Supplementary Note: Sequential substitutions in a nanobody against a limonene-1,2-epoxide hydrolase domain-containing protein

The target is a limonene-1,2-epoxide hydrolase domain-containing protein from Pseudomonadota, and the binder is a nanobody; residues are numbered sequentially along each chain.

Target sequence: MSANTQVVMDFVDAWNARDFDRIMSFFDEDSFYHNLPMDPVTGTAAIRGVLEAFFNSASDIDWVVHAISETADGTVLTERSDKFLINRQWMTLPVMGAFEMDGNIIRKWRDYFDLKTFESEMARVSA

Starting binder sequence: QVKLEESGGGLVQAGGSLRLSCAASGSTGDIYDMGWFRQAPGKEREFVADIRFKKDKTYYADSVKGRFTIYRDNYKNTVYLQMNSLKPEDTAVYYCNADLEYSPGLYWGQGTQVTVSS

Modelled complex:
């Protein structure tokens, strides 16, 4: 496992430990975060707003990494099931992620997922 | 792809015990969790208990904590709900559910009746 893949796994571990301060430690003012069906955000304040909404909605979190790899240029690719326990039900979002790394900082994070799936899952657990 | 079959319901006196079983069949290799909800007549379906297959982490509604135990058979996709110290307010249809590791959505069983007489 490369240094870059280990940093991404440490980021996933921070989510699974529900350690929000550690989650935010992976970003700086130049960090770019894009959930592809939505608009991107840049910088720690905007990123915090998006991540905090997800984090606070769930009583438990389990991001399951099914596959992880690094490209020749150092981009980390992940196949994940992002699971959130909301209203006593597991919300599951299948995600393909790309992480461009700058040491221990996530420079760019793109998550690719199906918007209809996200909306259907949120509606199901919110009912 | 996944079918859930509940069993073990019935009539029991207050203070008694029952064990519910939920057997999963079909494409069961990727089950993430299985659990129980219940619904009494005229009430909304409510959470009872859940077991996450990774590390067998369990979750309980406050109303059943200490009285009900959820567990699973390590060699089968079967989950059990041991219900002790039953009360009339535990009377309901108990529904098994399952979630998958990769796919979103829930699978539900057809339910099994539990009736607790006073």
């Amino acid at each position: 496992m490369s240094a870059n893949t280990q940093v991404v796994m440490d980021f996933v571990d921070a989510w699974n430990a529900r350690d929000f301060d550690r989650i935010m430690s992976f970003f700086d003012e130049d960090s770019f975060y894009h959930n592809l069906p939505m608009d991107p955000v840049t910088g720690t304040a905007a990123i915090r707003g998006v991540l905090e909404a997800f984090f606070n909605s769930a009583s438990d979190i389990d991001w399951v990494v099914h596959a992880i790899s690094e490209t020749a240029d150092g981009t980390v690719l992940t196949e994940r099931s992002d699971k959130f326990l909301i209203n006593r039900q597991w919300m599951t979002l299948p995600v393909m992620g790309a992480f461009e790394m700058d040491g221990n900082i996530i420079r760019k994070w793109r998550d690719y997922f199906d918007l209809k799936t996200f909306e259907s899952e949120m509606a199901r657990v919110s009912a | 792809q996944v079918k859930l079959e509940e069993s073990g319901g019935g009539l029991v006196q207050a203070g008694g015990s029952l064990r519910l079983s939920c057997a999963a069949s079909g494409s069961t290799g990727d089950i993430y969790d299985m659990g129980w909800f219940r619904q009494a007549p005229g009430k909304e379906r409510e959470f009872v208990a859940d077991i996450r297959f990774k590390k067998d982490k369990t979750y309980y509604a406050d109303s059943v904590k200490g009285r009900f135990t959820i567990y699973r058979d390590n060699y089968k996709n079967t989950v059990y709900l041991q219900m002790n110290s039953l009360k009339p307010e535990d009377t309901a249809v108990y529904y098994c559910n399952a979630d998958l590791e990769y796919s979103p959505g829930l699978y539900w069983g057809q339910g099994t009746q539990v009736t607790v007489s006073s």

All structures and outcomes below are computed, not measured: they are model predictions of binding, and no experiment has tested them.

1. The first candidate carries the substitution L106R in CDR3. Engagement of the target by the L106R variant is predicted to intensify relative to the starting sequence. In the starting sequence, L106 packs against the target's R124. The new arginine instead hydrogen-bonds to and packs on the target's Q89, while the binder's D50 gains a hydrogen bond to the target's W90. A polar side chain probably suits Q89 better than leucine does, and this seems to outweigh the like charge of nearby R124. R106 enters the parent sequence.

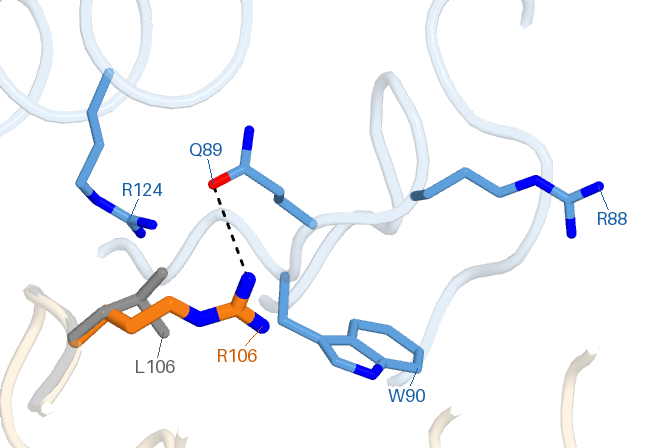
Close-up of L106R, with the old side chain in gray, the new one in orange and the target's R88, Q89, W90 and R124 in blue. The close-ups each come from a single predicted structure, whose polar contacts are dashed; a bond that most other predictions lack is treated as absent in the text.

2. The next candidate substitutes D99E, also in CDR3. The binder with D99E is predicted to underperform the parent sequence, which stays as it is. D99 makes only marginal contact with the target's W90 and R124. E99 reaches more: it forms salt bridges with the target's K83 and R124, hydrogen-bonds to T92 and packs on W90. It also sits near the target's E121, a like charge, and the binder's D50 loses its hydrogen bond to W90. The longer acid may therefore disturb its surroundings more than its new salt bridges repay.

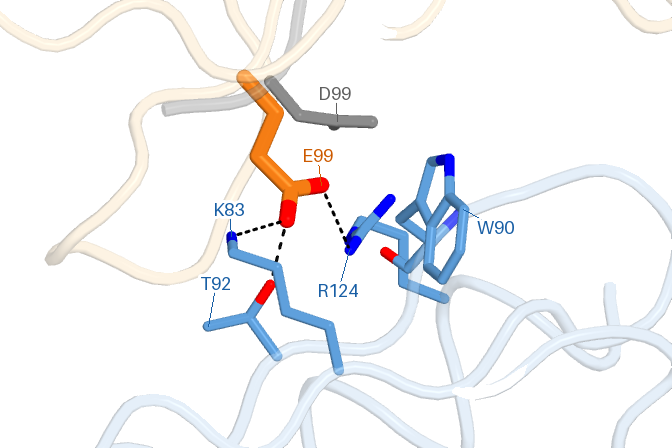
Close-up of D99E beside the target's K83, W90, T92 and R124.

3. This candidate makes the CDR2 substitution K55R. Against the parent sequence, the K55R variant is predicted to tie on affinity, and K55 is retained. Neither the lysine nor the arginine holds a steady contact with the target. Exchanging one positive side chain for another where nothing is touched would be expected to matter little.

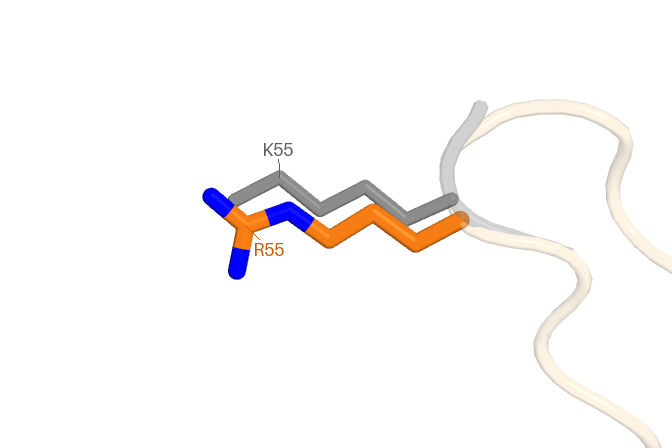
Close-up of K55R, where no target residue lies close enough to be drawn.

4. Four substitutions are combined here: D50Y and K54M in CDR2, and G105A and R106Y in CDR3. Adding D50Y, K54M, G105A and R106Y to the binder should make binding far weaker, according to the model, and all four are dropped. In the parent sequence, D50 hydrogen-bonds to the target's W90, R106 engages Q89, and the backbone of G105 hydrogen-bonds to E121. The model does not settle on a reliable pose for the variant, so its new contacts cannot be read. Two charged side chains that touch the target are lost, but the blame cannot be divided among the four changes.

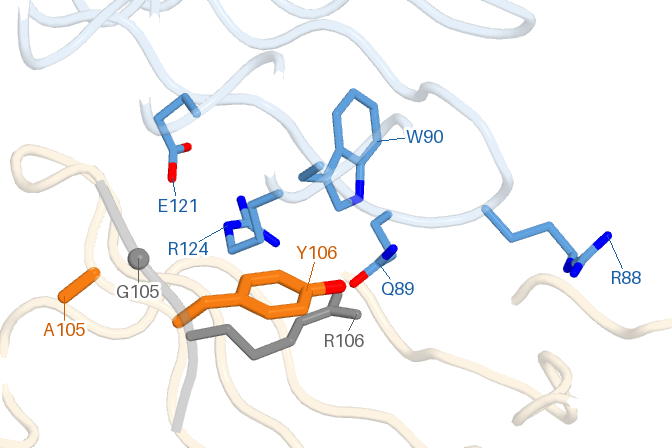
Close-up of R106Y and G105A near the target's R88, Q89, W90, E121 and R124.

5. The single substitution Y32S falls in CDR1. Engagement of the target by the Y32S variant is predicted to wane, and Y32 stays. The tyrosine hydrogen-bonds to the target's D62 and packs on D62, K83 and W90. Serine retains only a marginal contact with K83. The likely reason is size: serine is too small to replace the aromatic surface of tyrosine.

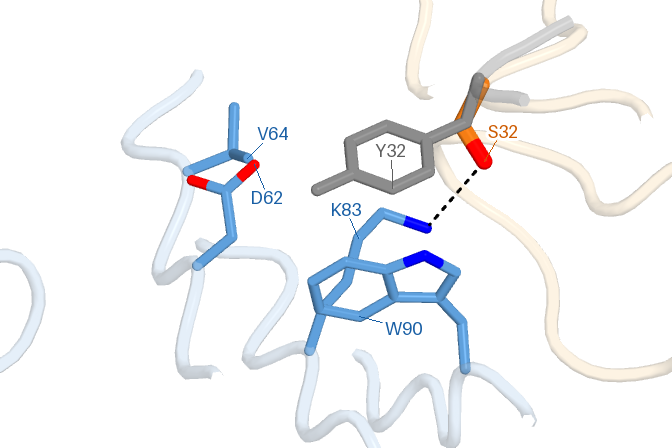
Close-up of Y32S with the target's D62, V64, K83 and W90.

6. In this candidate, the CDR3 substitution is Y102R. The binder with Y102R is predicted to outbind the parent sequence. Y102 packs on the target's H66. R102 keeps that packing, adds a salt bridge with the target's E79, and makes a backbone hydrogen bond to S81. The opposite charge facing E79 is the probable source of the gain. R102 joins R106 in the parent sequence.

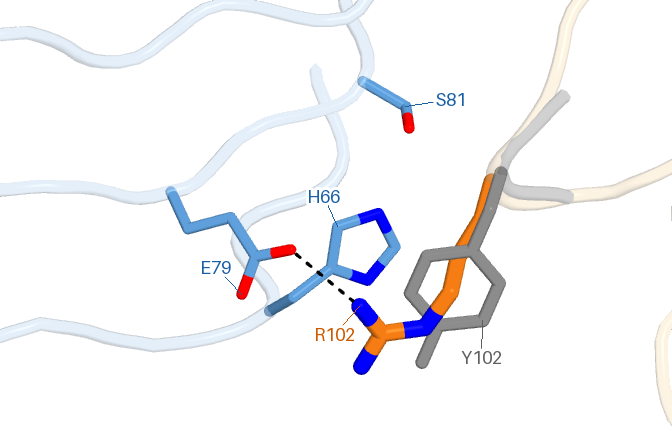
Close-up of Y102R with the target's H66, E79 and S81.

7. Four substitutions are made together: Y32L in CDR1, D50Y and Y59F in CDR2, and L100Q in CDR3. Against the parent sequence, the Y32L, D50Y, Y59F, L100Q variant is predicted to lose heavily on affinity, and none of the four is kept. The parent's Y32 and Y59 hydrogen-bond to the target's D62 and D60 respectively, and D50 to W90; the backbone of L100 hydrogen-bonds to K83. No dependable pose emerges for the variant. Leucine and phenylalanine both lack the tyrosine hydroxyl, which may contribute, but the individual effects cannot be separated.

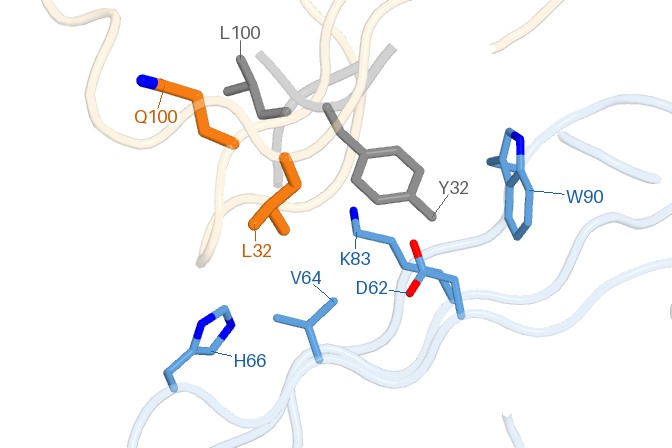
Close-up of Y32L and L100Q near the target's D62, V64, H66, K83 and W90.

8. This candidate combines D33N in CDR1, K54R in CDR2, and S103T and R106D in CDR3. Adding D33N, K54R, S103T and R106D to the binder should make binding tighter, by the model's estimate. N33 still packs on the target's W90, as D33 does. R54 keeps the salt bridge of K54 with the target's D62 and also packs on D62 and V64. T103 has no steady contact. D106 retains the hydrogen bond to Q89 and replaces the like charge near R124 with a salt bridge to it; the binder's D99 also pairs with R124. The charge reversal at 106 is a plausible contributor, though the four changes are untested singly. All four enter the parent sequence.

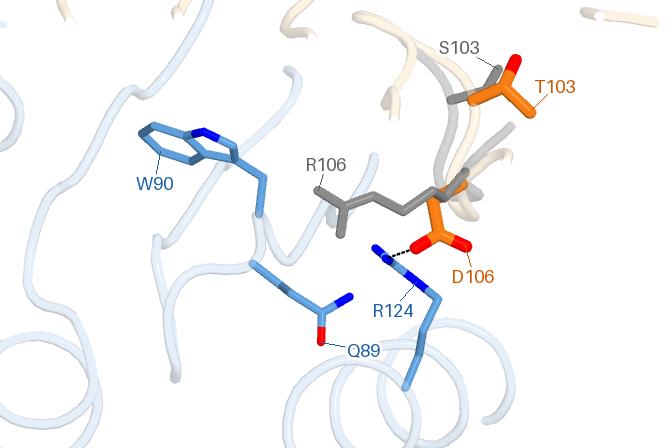
Close-up of R106D and S103T beside the target's Q89, W90 and R124.

9. The substitutions here are K57R and Y59S in CDR2, with R102Y and P104Q in CDR3. Engagement of the target by the K57R, Y59S, R102Y, P104Q variant is predicted to wane severely, so the parent sequence stands. R57 keeps the salt bridge with the target's D60. S59 loses the hydrogen bond to D60 and the packing on D60, L85 and W90, leaving a marginal contact with R88. Y102 still packs on H66 but gives up the salt bridge with E79, and Q104 no longer packs on P94. Lost aromatic surface and lost charge pairing may both matter; their shares are unknown.

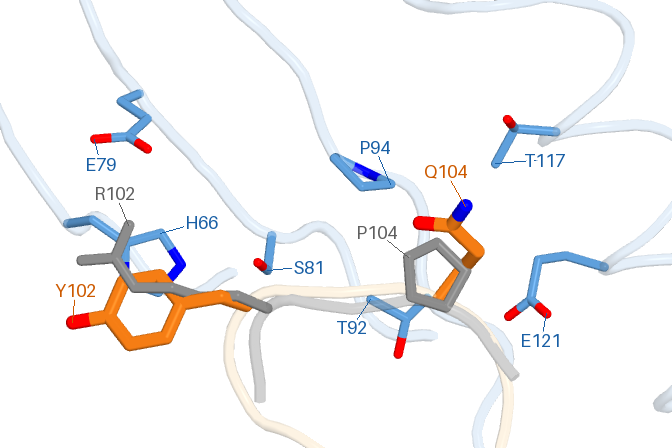
Close-up of P104Q and R102Y with the target's H66, E79, S81, T92, P94, T117 and E121.

10. This candidate joins Y32S in CDR1, R52T in CDR2, and G105D and D106H in CDR3. The binder with Y32S, R52T, G105D and D106H is predicted to match the parent sequence, and none of the four is adopted. S32 hydrogen-bonds to the target's K83 but loses the packing of tyrosine. T52 still packs on W90 without the salt bridge of R52 with D62. D105 has no steady contact, whereas H106 hydrogen-bonds to and packs on E121 and R124. The new histidine contacts might offset some losses, but the contacts do not establish why the total is level.

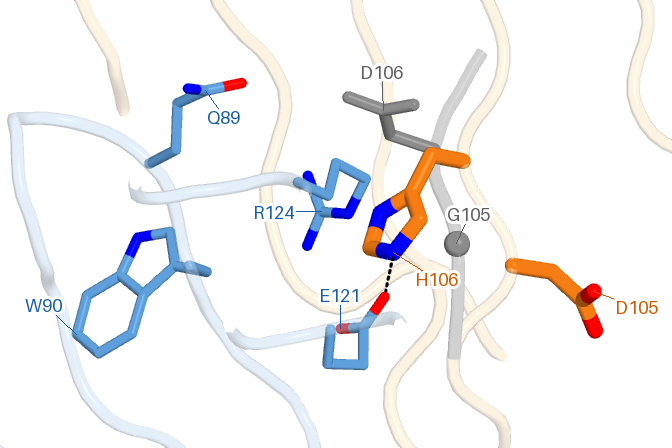
Close-up of D106H and G105D near the target's Q89, W90, E121 and R124.

11. One CDR2 substitution, R52A, is made alone. Against the parent sequence, the R52A variant is predicted to tie on affinity, and R52 is kept. R52 forms a salt bridge with the target's D62 and packs on W90; alanine does little more than graze W90. The binder's K55, however, now forms a salt bridge with the target's D60 and packs on D62. This neighboring positive charge may compensate for the missing arginine.

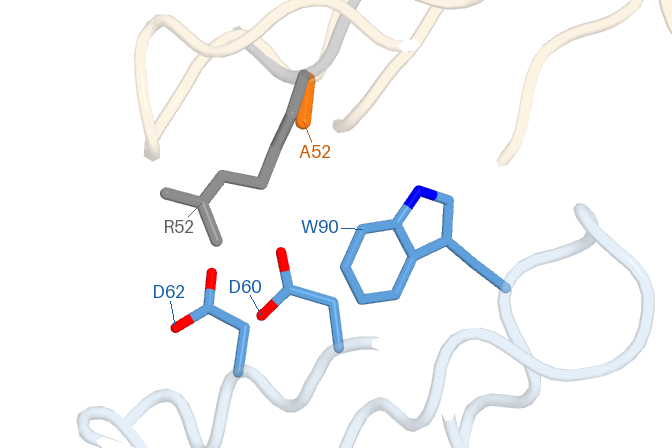
Close-up of R52A with the target's D60, D62 and W90.

12. Four substitutions are tried at once: Y32R in CDR1, R54H in CDR2, and E101L and P104F in CDR3. Adding Y32R, R54H, E101L and P104F to the binder should make binding far weaker, the model predicts, and the parent sequence is unchanged. There, R54 pairs with the target's D62, E101 packs on H66, and P104 packs on P94, T117 and E121. The variant has no trustworthy pose from which to read replacements. The combination alone does not show which change is most harmful.

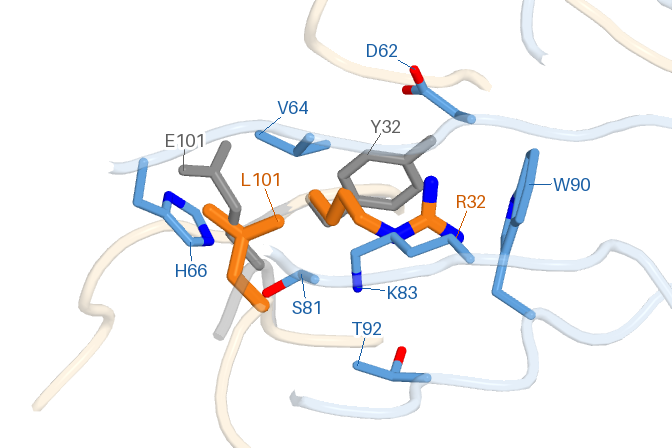
Close-up of Y32R and E101L, laid onto the earlier design's pose, with the target's D62, V64, H66, S81, K83, W90 and T92.

13. Here Y32R is made by itself. Engagement of the target by the Y32R variant is predicted to wane sharply, and Y32 remains. R32 forms a salt bridge with the target's D62 and still packs on K83 and W90, but its positive charge lies close to that of K83. The binder's N33 and R52 lose their packing on W90, and D50 loses its hydrogen bond there. Repulsion from K83 is a likely part of the cost, despite the favorable pairing with D62.

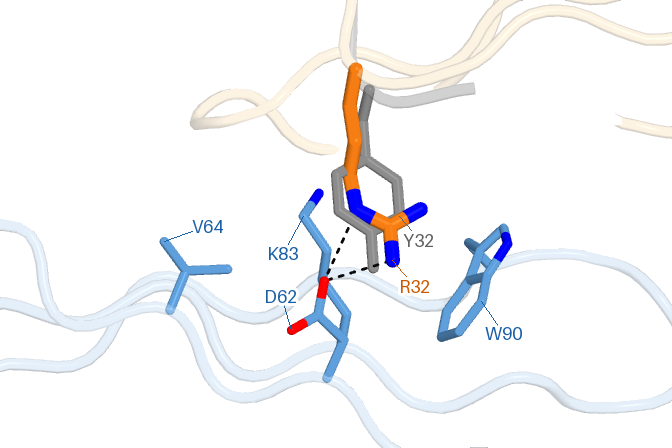
Close-up of Y32R with the target's D62, V64, K83 and W90.

14. The CDR3 substitution D106M is examined alone. The binder with D106M is predicted to underperform the parent sequence, so D106 is retained. D106 hydrogen-bonds to the target's Q89 and forms a salt bridge with R124. M106 only packs on Q89, and the binder's D99 also loses its salt bridge with R124. An uncharged, nonpolar side chain cannot replace the acid's pairing with arginine, which probably explains the decline.

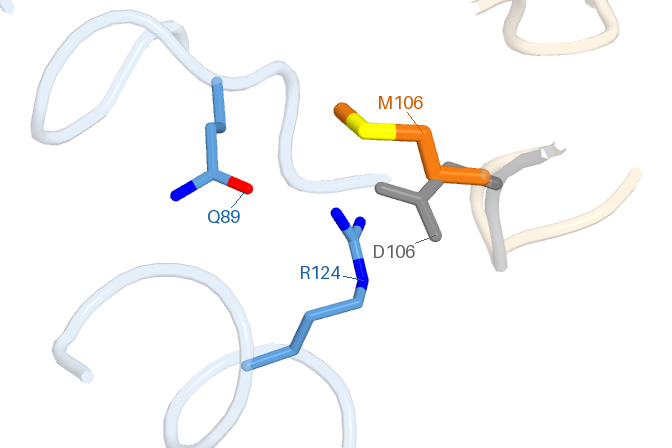
Close-up of D106M with the target's Q89 and R124.

15. K57R is now isolated in CDR2. Against the parent sequence, the K57R variant is predicted to tie on affinity, and K57 stays. Lysine and arginine each form a salt bridge with the target's D60, and with R57 in place the binder's R52 pairs with D60 as well. The shared positive charge appears to be what matters at this position.

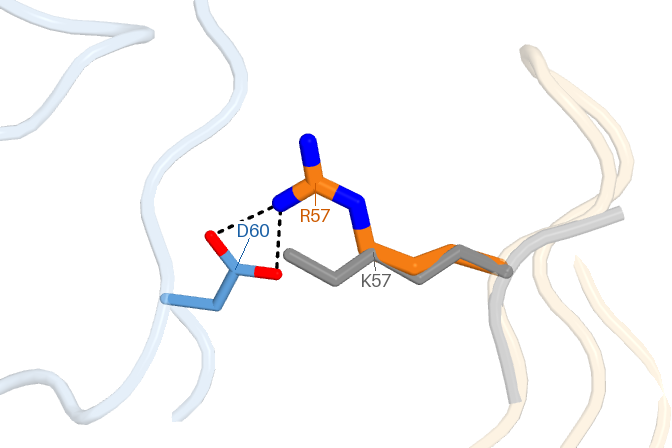
Close-up of K57R with the target's D60.

16. The substitutions are N33W in CDR1, R54H in CDR2, and R102Q and G105W in CDR3. Adding N33W, R54H, R102Q and G105W to the binder should make binding far weaker, on the model's reckoning, and none is accepted. In the parent sequence, N33 packs on the target's W90, R54 pairs with D62, R102 pairs with E79, and the backbone of G105 hydrogen-bonds to E121. The variant's pose is too uncertain to interpret. Glutamine removes the charge facing E79, but the bulky tryptophans arrive in the same candidate, so the cause stays open.

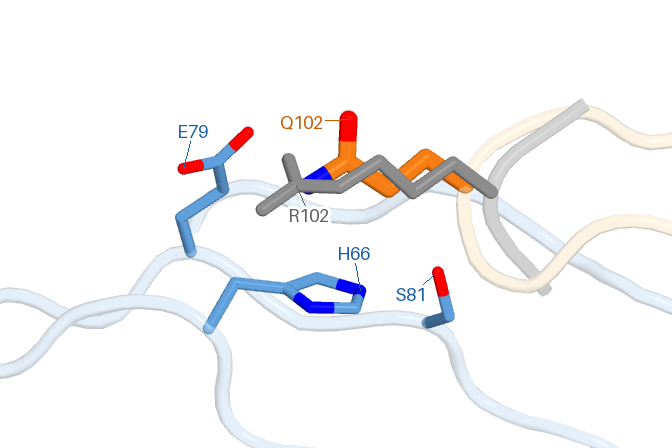
Close-up of R102Q with the target's H66, E79 and S81.

The overall best is the candidate from paragraph 8, which differs from the starting sequence by D33N, K54R, Y102R, S103T and L106D and is predicted to bind far better than it.

Final binder sequence: QVKLEESGGGLVQAGGSLRLSCAASGSTGDIYNMGWFRQAPGKEREFVADIRFRKDKTYYADSVKGRFTIYRDNYKNTVYLQMNSLKPEDTAVYYCNADLERTPGDYWGQGTQVTVSS

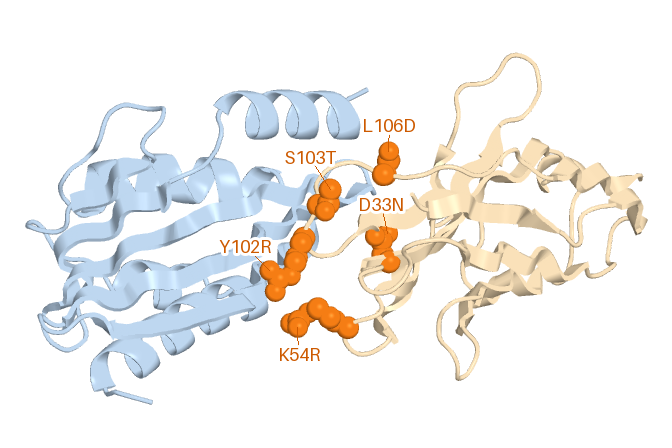
The whole final complex, with the target in pale blue, the binder in pale orange, and the side chains that differ from the start as orange spheres.

For this target, the predictions favor a binder that matches charge around an aromatic center. Position 32 favors tyrosine: serine and arginine each weaken predicted binding when tested alone, although serine is tolerated in one combination. Near the target's D60 and D62, positive side chains fit well. Lysine and arginine are interchangeable at 57, arginine at 54 belongs to a favorable combination, and R52 appears dispensable. At 102, arginine facing E79 is favored over tyrosine. At 106, beside Q89 and R124, polar or charged residues are favored over leucine or methionine; aspartate is the best supported, though it arrived with other changes. At 99, aspartate is preferred to the longer glutamate.

Positions 50, 59, 104 and 105 call for caution. Replacements there occur only in combinations, most of them predicted to be far weaker, so the safer course is to keep D50, Y59, P104 and G105. What to avoid is a positive charge at 32 near K83, a nonpolar side chain at 106, and several simultaneous changes to residues already in contact.